Nanobody mutants against a putative L-PSP endoribonuclease

The target is the putative endoribonuclease L-PSP from Roseovarius indicus: MIRLKHEDSDRTLGSVTKDYAFFVVNAADSTTGKLPEGLSVADETRICVEKLEAALEKAGLTLNDLAKCNSFLAEDSYRADFWGTYNKMLAPGPYPARCTFVTGLPSGCRVQLDAVAVNTGA

The starting nanobody, numbered sequentially along its chain: QVQLVETGGGLVQAGGSLRLSCATSGFDLSLYNAGWYRQAPGKERELVASIFVLGYPTYADSVKGRFTISRDNAKNTISLEMNSLKPDDTAVYYCNIRSRFNRHEQNWGQGTQVTVSS

In silico complex, binder last:
Amino acid sequence: MIRLKHEDSDRTLGSVTKDYAFFVVNAADSTTGKLPEGLSVADETRICVEKLEAALEKAGLTLNDLAKCNSFLAEDSYRADFWGTYNKMLAPGPYPARCTFVTGLPSGCRVQLDAVAVNTGA
Amino acid sequence: QVQLVETGGGLVQAGGSLRLSCATSGFDLSLYNAGWYRQAPGKERELVASIFVLGYPTYADSVKGRFTISRDNAKNTISLEMNSLKPDDTAVYYCNIRSRFNRHEQNWGQGTQVTVSS
């Protein structure tokens, strides 16, 4: 099992096994642990997706290898901006299976993604 | 036809700077992730830096803080600004584009030599 870490911390970005890879991302700065000021929900979503792409790259995978992507929103009212941005960035699909949760998030984040990819062996 | 052409390589003294440029044509650069790789003699090709479609950059630990990757989709260009160069940075540098969705869809340039003397 391989652990993927943020370059500036001991925080685990993801785990890669023979059959699956697991990722967690949010827009908080990995060094300070704080969300940058002035971000919209759409901005946080873009950052989350690009961080997920970077984590997938470290595992030798792409967005098409995603099997599951759970989203966590700090408020239900963020769903339209989140979903609109997320769908646009993953278009034209196919999209991973998903579930959206509304819950408190750390560091002032409004969006967090928890994803599983199939490790197709390259 | 897809083309990637690297320029800007050369011989430089340790501590110096170079700017590599990758001119792209034959496809819509805005749809692709991009990166720079390097390969020293007798070594495997290694990823140096990546830049994602909306401009998020990542770097290998060995170059972080010294190299800056950028993209200009309007000019079909991917650039690598290299500062504080070390002899260990000597390699052929390759521009690369990659599909966001298909790990088998990618293209490479021909490479440009960077030589850092002590």
């Amino acid at each position: 099992m391989i652990r993927l870490k943020h370059e500036d911390s001991d925080r685990t970005l993801g785990s890669v096994t023979k059959d699956y890879a697991f990722f967690v991302v949010n827009a908080a700065d990995s060094t300070t642990g704080k969300l940058p000021e002035g971000l919209s929900v759409a901005d946080e979503t873009r950052i989350c997706v690009e961080k997920l792409e970077a984590a997938l790259e470290k595992a030798g995978l792409t967005l098409n290898d995603l099997a599951k992507c759970n989203s966590f929103l700090a408020e239900d009212s963020y769903r339209a901006d989140f979903w609109g941005t997320y769908n646009k960035m993953l278009a034209p699909g196919p999209y991973p299976a998903r579930c959206t949760f509304v819950t408190g998030l750390p560091s002032g984040c409004r969006v967090q993604l928890d994803a599983v990819a199939v490790n197709t062996g390259a | 036809q897809v083309q990637l052409v690297e320029t800007g390589g050369g011989l430089v003294q340790a501590g110096g700077s170079l700017r590599l440029s990758c001119a792209t044509s034959g496809f819509d650069l805005s749809l692709y992730n991009a990166g720079w790789y390097r390969q020293a003699p007798g070594k495997e090709r290694e990823l140096v830096a990546s830049i994602f479609v909306l401009g998020y950059p990542t770097y290998a630990d060995s170059v972080k803080g010294r190299f800056t990757i950028s993209r200009d989709n309007a000019k079909n260009t991917i650039s690598l600004e290299m500062n504080s160069l070390k002899p260990d940075d000597t390699a052929v540098y390759y521009c690369n584009i990659r599909s966001r969705f298909n790990r088998h869809e990618q293209n490479w340039g021909q490479g440009t030599q960077v030589t850092v003397s002590s």

All structures and binding outcomes here are computed predictions, not measurements.

The first mutant puts R98H and R100M into CDR3 of the starting design, the initial template. Predicted binding is much weaker. In the template, R98 forms a salt bridge with target E57, while R100 pairs with target E53 and hydrogen bonds to the backbone of target L63 and M89. The mutant cannot be placed reliably. Methionine is uncharged and histidine mostly so, which suggests that losing the partners of these glutamates is costly.

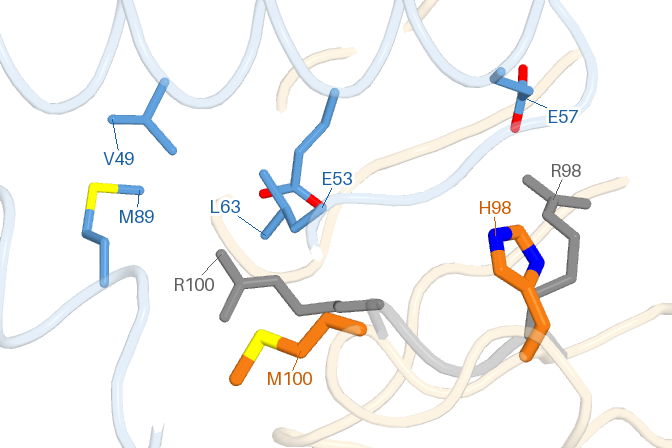
R98H and R100M laid onto the template's pose near target E53, E57, L63 and M89, with old side chains gray, new ones orange and target residues blue. Each close-up shows one of several predicted models, with close polar atoms joined by dashes; only those that persist from model to model count as bonds in the text.

L54Y with Y56L, both in CDR2, is predicted to bind much better. Like the leucine before it, Y54 lies against target R46, E50 and M89 and hydrogen bonds to E50 through its backbone. L56 still rests on target E50 and K51, gives up target A54 and adds a backbone hydrogen bond to E50. Binder F52 loses contact with target E57. The ring may cover the long target side chains better while the smaller leucine lets the loop settle, though neither effect is isolated. This mutant becomes the template.

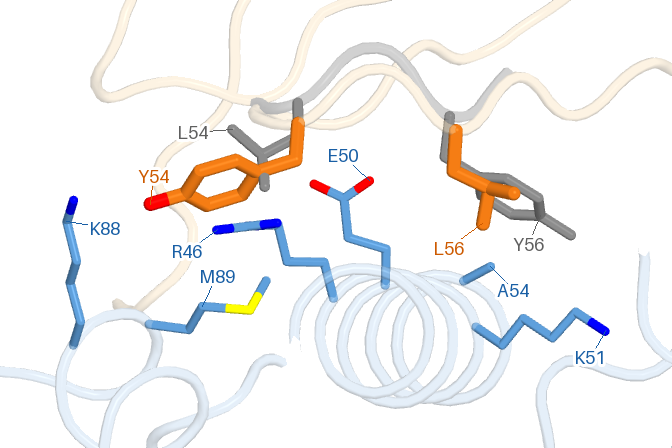
L54Y and Y56L beside target R46, E50, K51, A54 and M89.

With Y54R and L56R at the same positions, predicted binding is much weaker. The model finds no dependable arrangement to replace the packing of Y54 and L56. Arginine might seem a good partner for target E50, but that glutamate is flanked by target R46 and K51, which could repel the new charges.

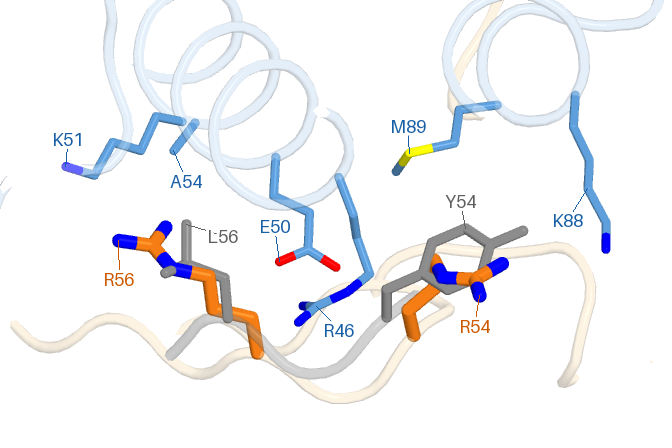
Y54R and L56R near target R46, E50, K51 and M89.

The CDR2 pair F52L and L56F is predicted to be neutral. L52 covers target E50, E53 and A54 as phenylalanine did, and F56 reaches target A54 as well as E50 and K51. Binder residues 53, 54 and 56 lose their backbone hydrogen bonds to E50, and Y54 leaves target R46, while binder F101 gains target P92. New packing may offset the losses. The template is unchanged.

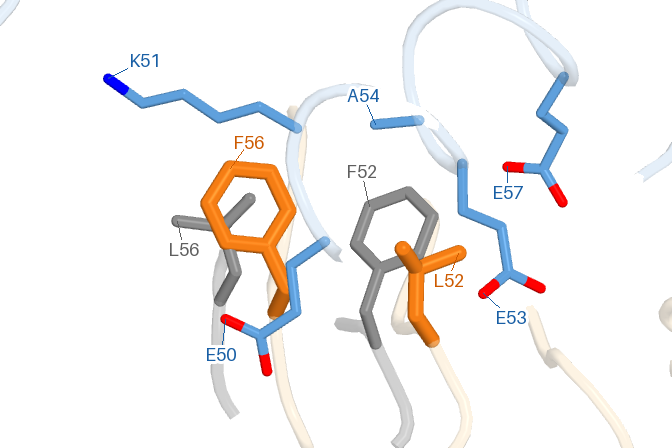
F52L and L56F with target E50, K51, E53 and A54.

Next come N33Q in CDR1 and N102D in CDR3, and the mutant is predicted to bind worse. Q33 retains the asparagine's hydrogen bond to target E53, and residue 102 only grazes target T62 in either form. The contacts do not explain the decline, although an extra negative charge may be unwelcome near this acidic surface.

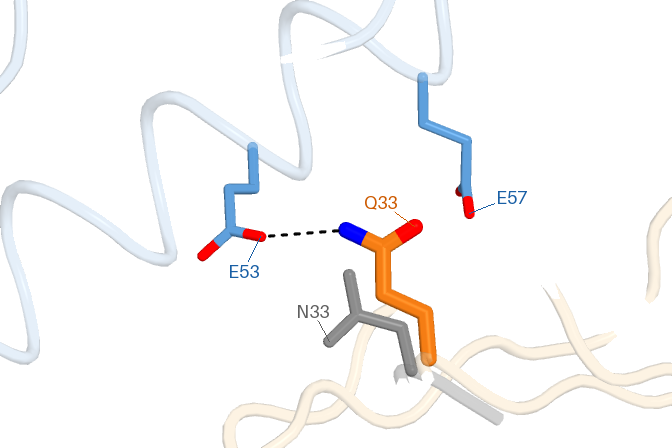
N33Q near target E53 and E57.

Y54D together with R98I is predicted to be strongly deleterious, and no reliable complex emerges. Aspartate replaces the ring that covered target R46, E50 and M89 with a short acid that would sit near E50. Isoleucine cannot maintain the salt bridge from R98 to target E57. Either loss could be responsible.

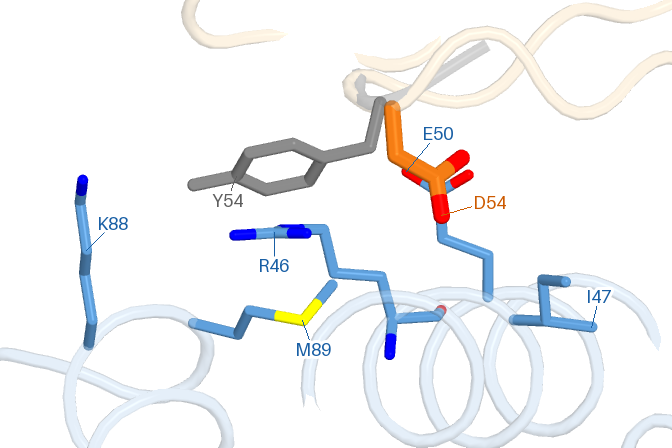
Y54D laid onto the template's pose near target R46, E50 and M89.

For F52Y and P57I in CDR2, predicted binding is stronger. Y52 keeps the ring's contacts with target E50, E53 and A54 and adds a hydrogen bond to target E57, while binder S50 loses its own bond to that residue. Binder R98 and R100 now also pack against their partners, target E57 and E53, although binder D61 comes close to the like charge of target D8. Binder residue 57 makes no lasting contact before or after. The tyrosine hydroxyl is the likelier source of the gain, but removing proline could also affect the loop. Both mutations join the template.

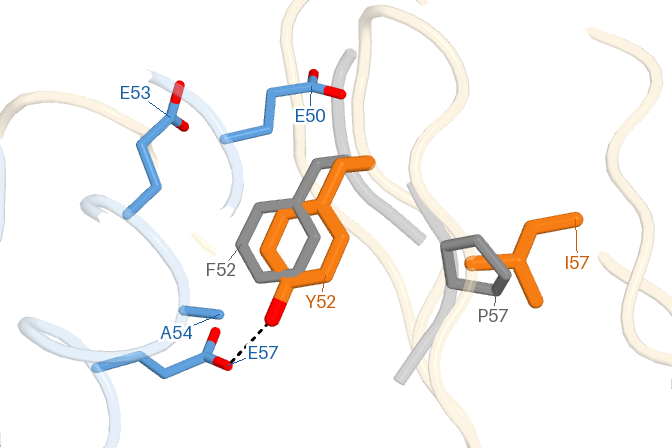
F52Y and P57I with target E50, E53, A54 and E57.

Y52V and Y59L, also in CDR2, give a mutant that is predicted to bind much worse. V52 reaches only target A54, losing the tyrosine's contacts with target E50, E53 and E57, and L59 loses a faint contact with target E7. Binder V53 and Y54 no longer hydrogen bond to E50. The return of the bond from binder S50 to E57 does not compensate. Valine is probably too short for a site where leucine still spanned the helix surface.

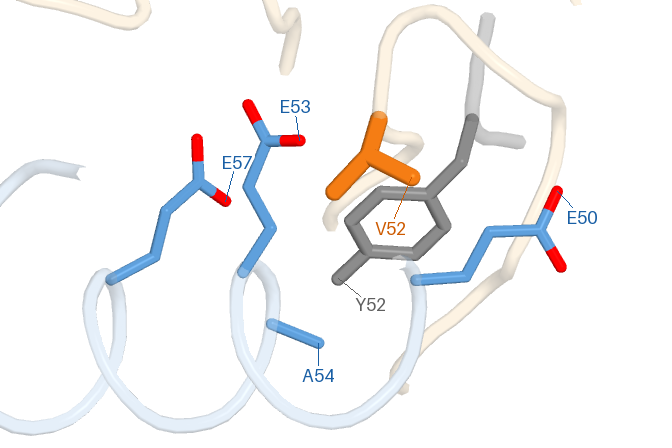
Y52V facing target E50, E53, A54 and E57.

Combining V53P in CDR2 with F101L in CDR3 makes predicted binding much weaker. Proline has no backbone NH, and the hydrogen bond from residue 53 to target E50 disappears. L101 stays against target L63 and N64 and keeps its backbone bond to target T62, but loses the packing on target L90 and the backbone bond to N64. Both loops give up contacts, so the cost cannot be assigned to one.

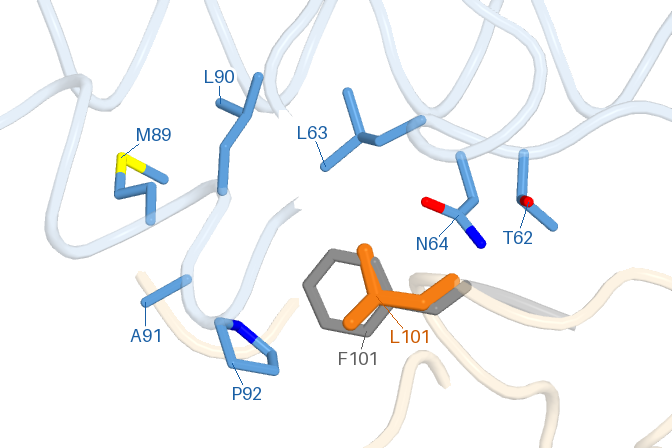
F101L beside target T62, L63, N64 and L90.

The mutant with V53N and R100Y is predicted to bind much worse. Its position on the target is uncertain. Asparagine could in principle keep the backbone bond that V53 makes to target E50, whereas tyrosine cannot reproduce the salt bridge from R100 to target E53. That makes the arginine's loss the more plausible cause.

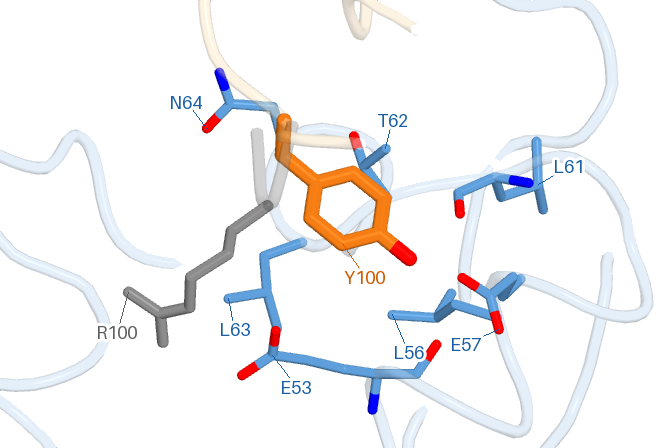
R100Y laid onto the template's pose near target E53, E57 and L63.

G55P in CDR2 and R98K in CDR3 are together predicted to be highly deleterious. K98 preserves the salt bridge to target E57, though not the arginine's packing. P55 loses the glycine's backbone hydrogen bond to target E50, and its neighbours are disturbed: binder Y52 and V53 lose their E50 contacts, and Y54 trades target R46 for E53. A distorted CDR2 turn seems likely, so the result says little about lysine alone.

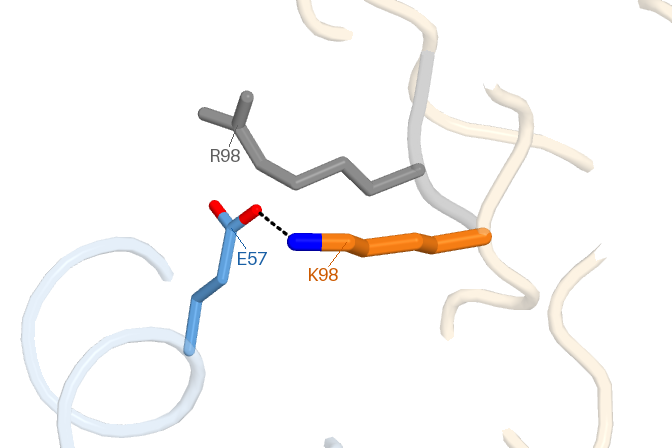
R98K next to target E57.

When L56I is paired with R100H, predicted binding is much weaker, with no trustworthy placement of the nanobody. Isoleucine keeps the hydrophobic character of L56, which rested on target E50 and K51. Histidine is the bigger chemical change, probably too short and too weakly charged to bridge target E53 and the M89 backbone as R100 does.

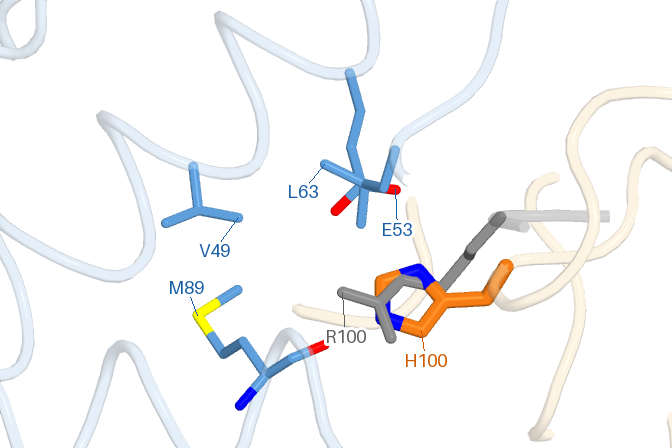
R100H laid onto the template's pose near target E53, L63 and M89.

Y59N in CDR2 with F101W in CDR3 leaves predicted binding about the same. Residue 59 remains marginal, just brushing target E7. W101 keeps the phenylalanine's packing on target L63, N64 and L90 and its backbone bond to target T62, losing the one to N64. The site appears to accept a larger ring without rewarding it. The template is retained.

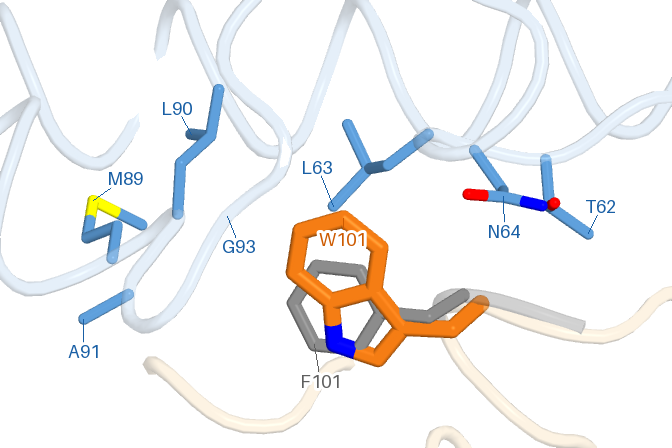
F101W against target T62, L63, N64 and L90.

A mutant carrying G55E and F101L is predicted to bind much worse. E55 loses the glycine's backbone bond to target E50 and brings a negative charge toward it. L101 this time keeps its backbone bonds to target T62 and N64, but again falls short of target L90. Both leucine mutants lack a contact that phenylalanine and tryptophan make, which hints that a ring matters here, though each also carries a CDR2 mutation.

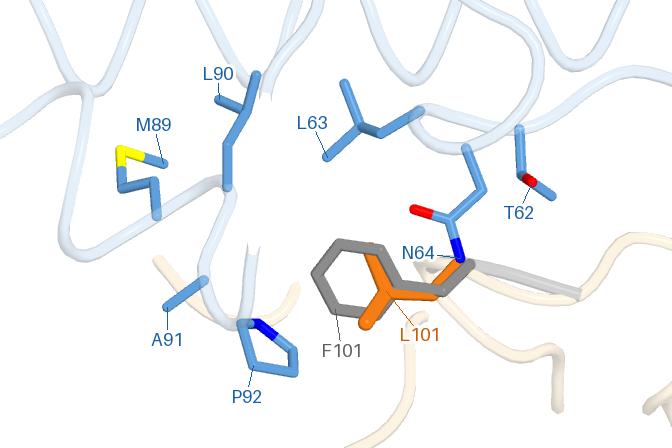
F101L near target T62, L63, N64 and L90.

Introducing Y52H and G55H is predicted to be strongly deleterious. H52 still touches target E53 and A54 and hydrogen bonds to target E57, but no longer covers target E50. The backbone bonds to E50 are lost all along binder residues 53 to 56. Keeping the E57 bond is evidently not enough, and histidine at 55 may prevent the turn from closing around E50.

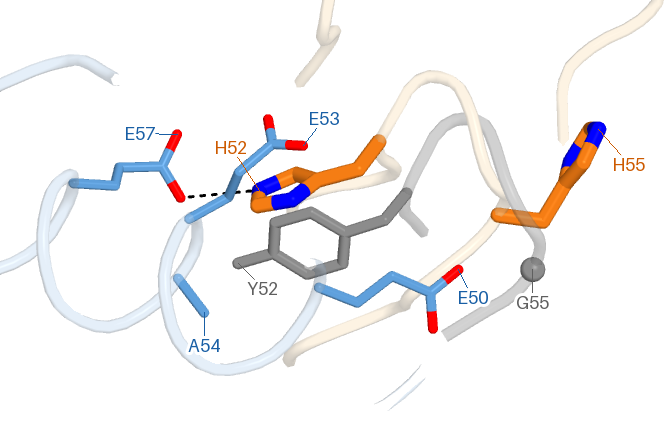
Y52H and G55H with target E50, E53, A54 and E57.

With Y52H and L56H, predicted binding is also much weaker, and the model settles on no clear binding mode. In the template, Y52 and L56 lie against target E50, with A54 and K51 of the target alongside. The more polar histidines may cover the nonpolar parts of these residues poorly.

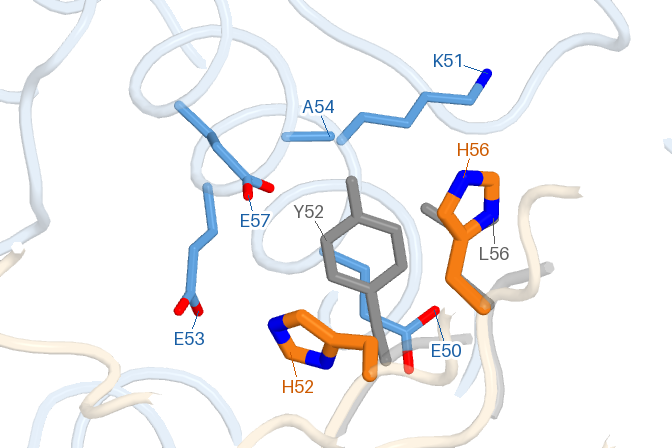
Y52H and L56H near target E50, K51, E53 and A54.

N33G in CDR1 plus S99T in CDR3 is predicted to bind much worse. No reliable complex is obtained. Glycine removes the side chain that hydrogen bonds to target E53 and may loosen the local structure. S99 has only a glancing contact with target T62, but a branched threonine between binder R98 and R100 could alter how they are presented. The two possibilities remain unresolved.

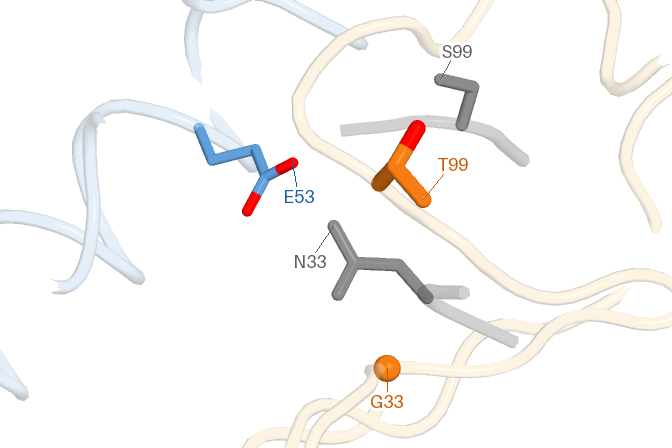
N33G and S99T laid out near target E53.

For G55Q with L56I, predicted binding is weaker. Both residues keep their backbone bonds to target E50. Q55 adds packing on target R46 and I47, and I56 reaches I47 while holding E50 and K51. The contacts alone do not account for the decline. One possibility is strain, since glycine adopts turn conformations that are costly for other residues.

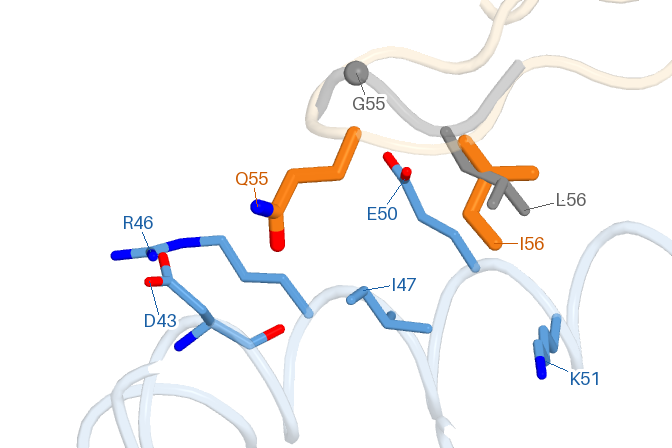
G55Q and L56I beside target R46, I47, E50 and K51.

G55S with R100T is predicted to be highly deleterious. S55 loses the backbone bond to target E50, and T100 holds none of the arginine's contacts with target E53, L63 or M89. The nanobody shifts on the target, and binder F101 comes away from target T62 and L63. A new hydrogen bond from binder R103 to target N64 does not make up for this. R100 probably helps to position CDR3 as a whole.

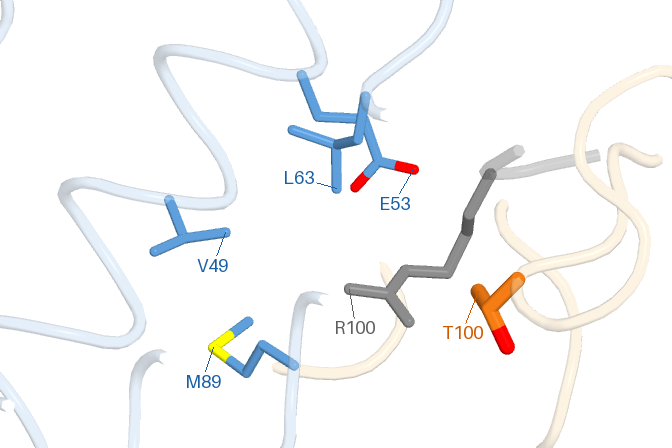
R100T near target E53, L63 and M89.

The best design overall is the template carrying F52Y, L54Y, Y56L and P57I. It is predicted to bind much better than the starting nanobody, and its interface is modelled with confidence.

Its sequence is: QVQLVETGGGLVQAGGSLRLSCATSGFDLSLYNAGWYRQAPGKERELVASIYVYGLITYADSVKGRFTISRDNAKNTISLEMNSLKPDDTAVYYCNIRSRFNRHEQNWGQGTQVTVSS

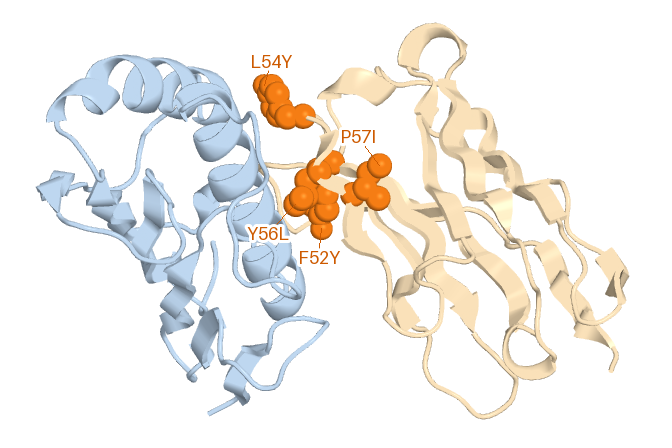
The whole final complex, with the target pale blue, the binder pale orange and the side chains that differ from the start as orange spheres.

The predictions favor a binder that engages the acidic helix face formed by target E50, E53 and E57, along with the nearby patch at target T62, L63, N64 and L90. Because every mutant changes a pair of residues, the preferences at individual positions are inferences.

In the binder's CDR2, the favored arrangement is a turn whose backbone, from residue 53 to 56, hydrogen bonds to target E50, with glycine at 55. Uncharged packing residues surround it: tyrosine at 52 to cover the helix and reach target E57, tyrosine at 54 over target R46 and M89, and leucine at 56 against target K51. Leucine at 52 with phenylalanine at 56 is also tolerated. Elsewhere in the binder, the predictions favor asparagine at 33 and arginine at 100 for target E53, arginine at 98 for target E57, and phenylalanine or tryptophan at 101 to reach target L90. Binder positions 57, 59 and 102 make little direct contact.

The changes to avoid are those that recur in, or stand out among, the mutants predicted to bind worse: replacing binder R98, R100 or G55, putting proline in the CDR2 turn, placing charges at 54 or 56, using valine or histidine at 52, and shrinking the ring at 101 to leucine. Extra contacts or a conservative substitution do not by themselves improve predicted binding.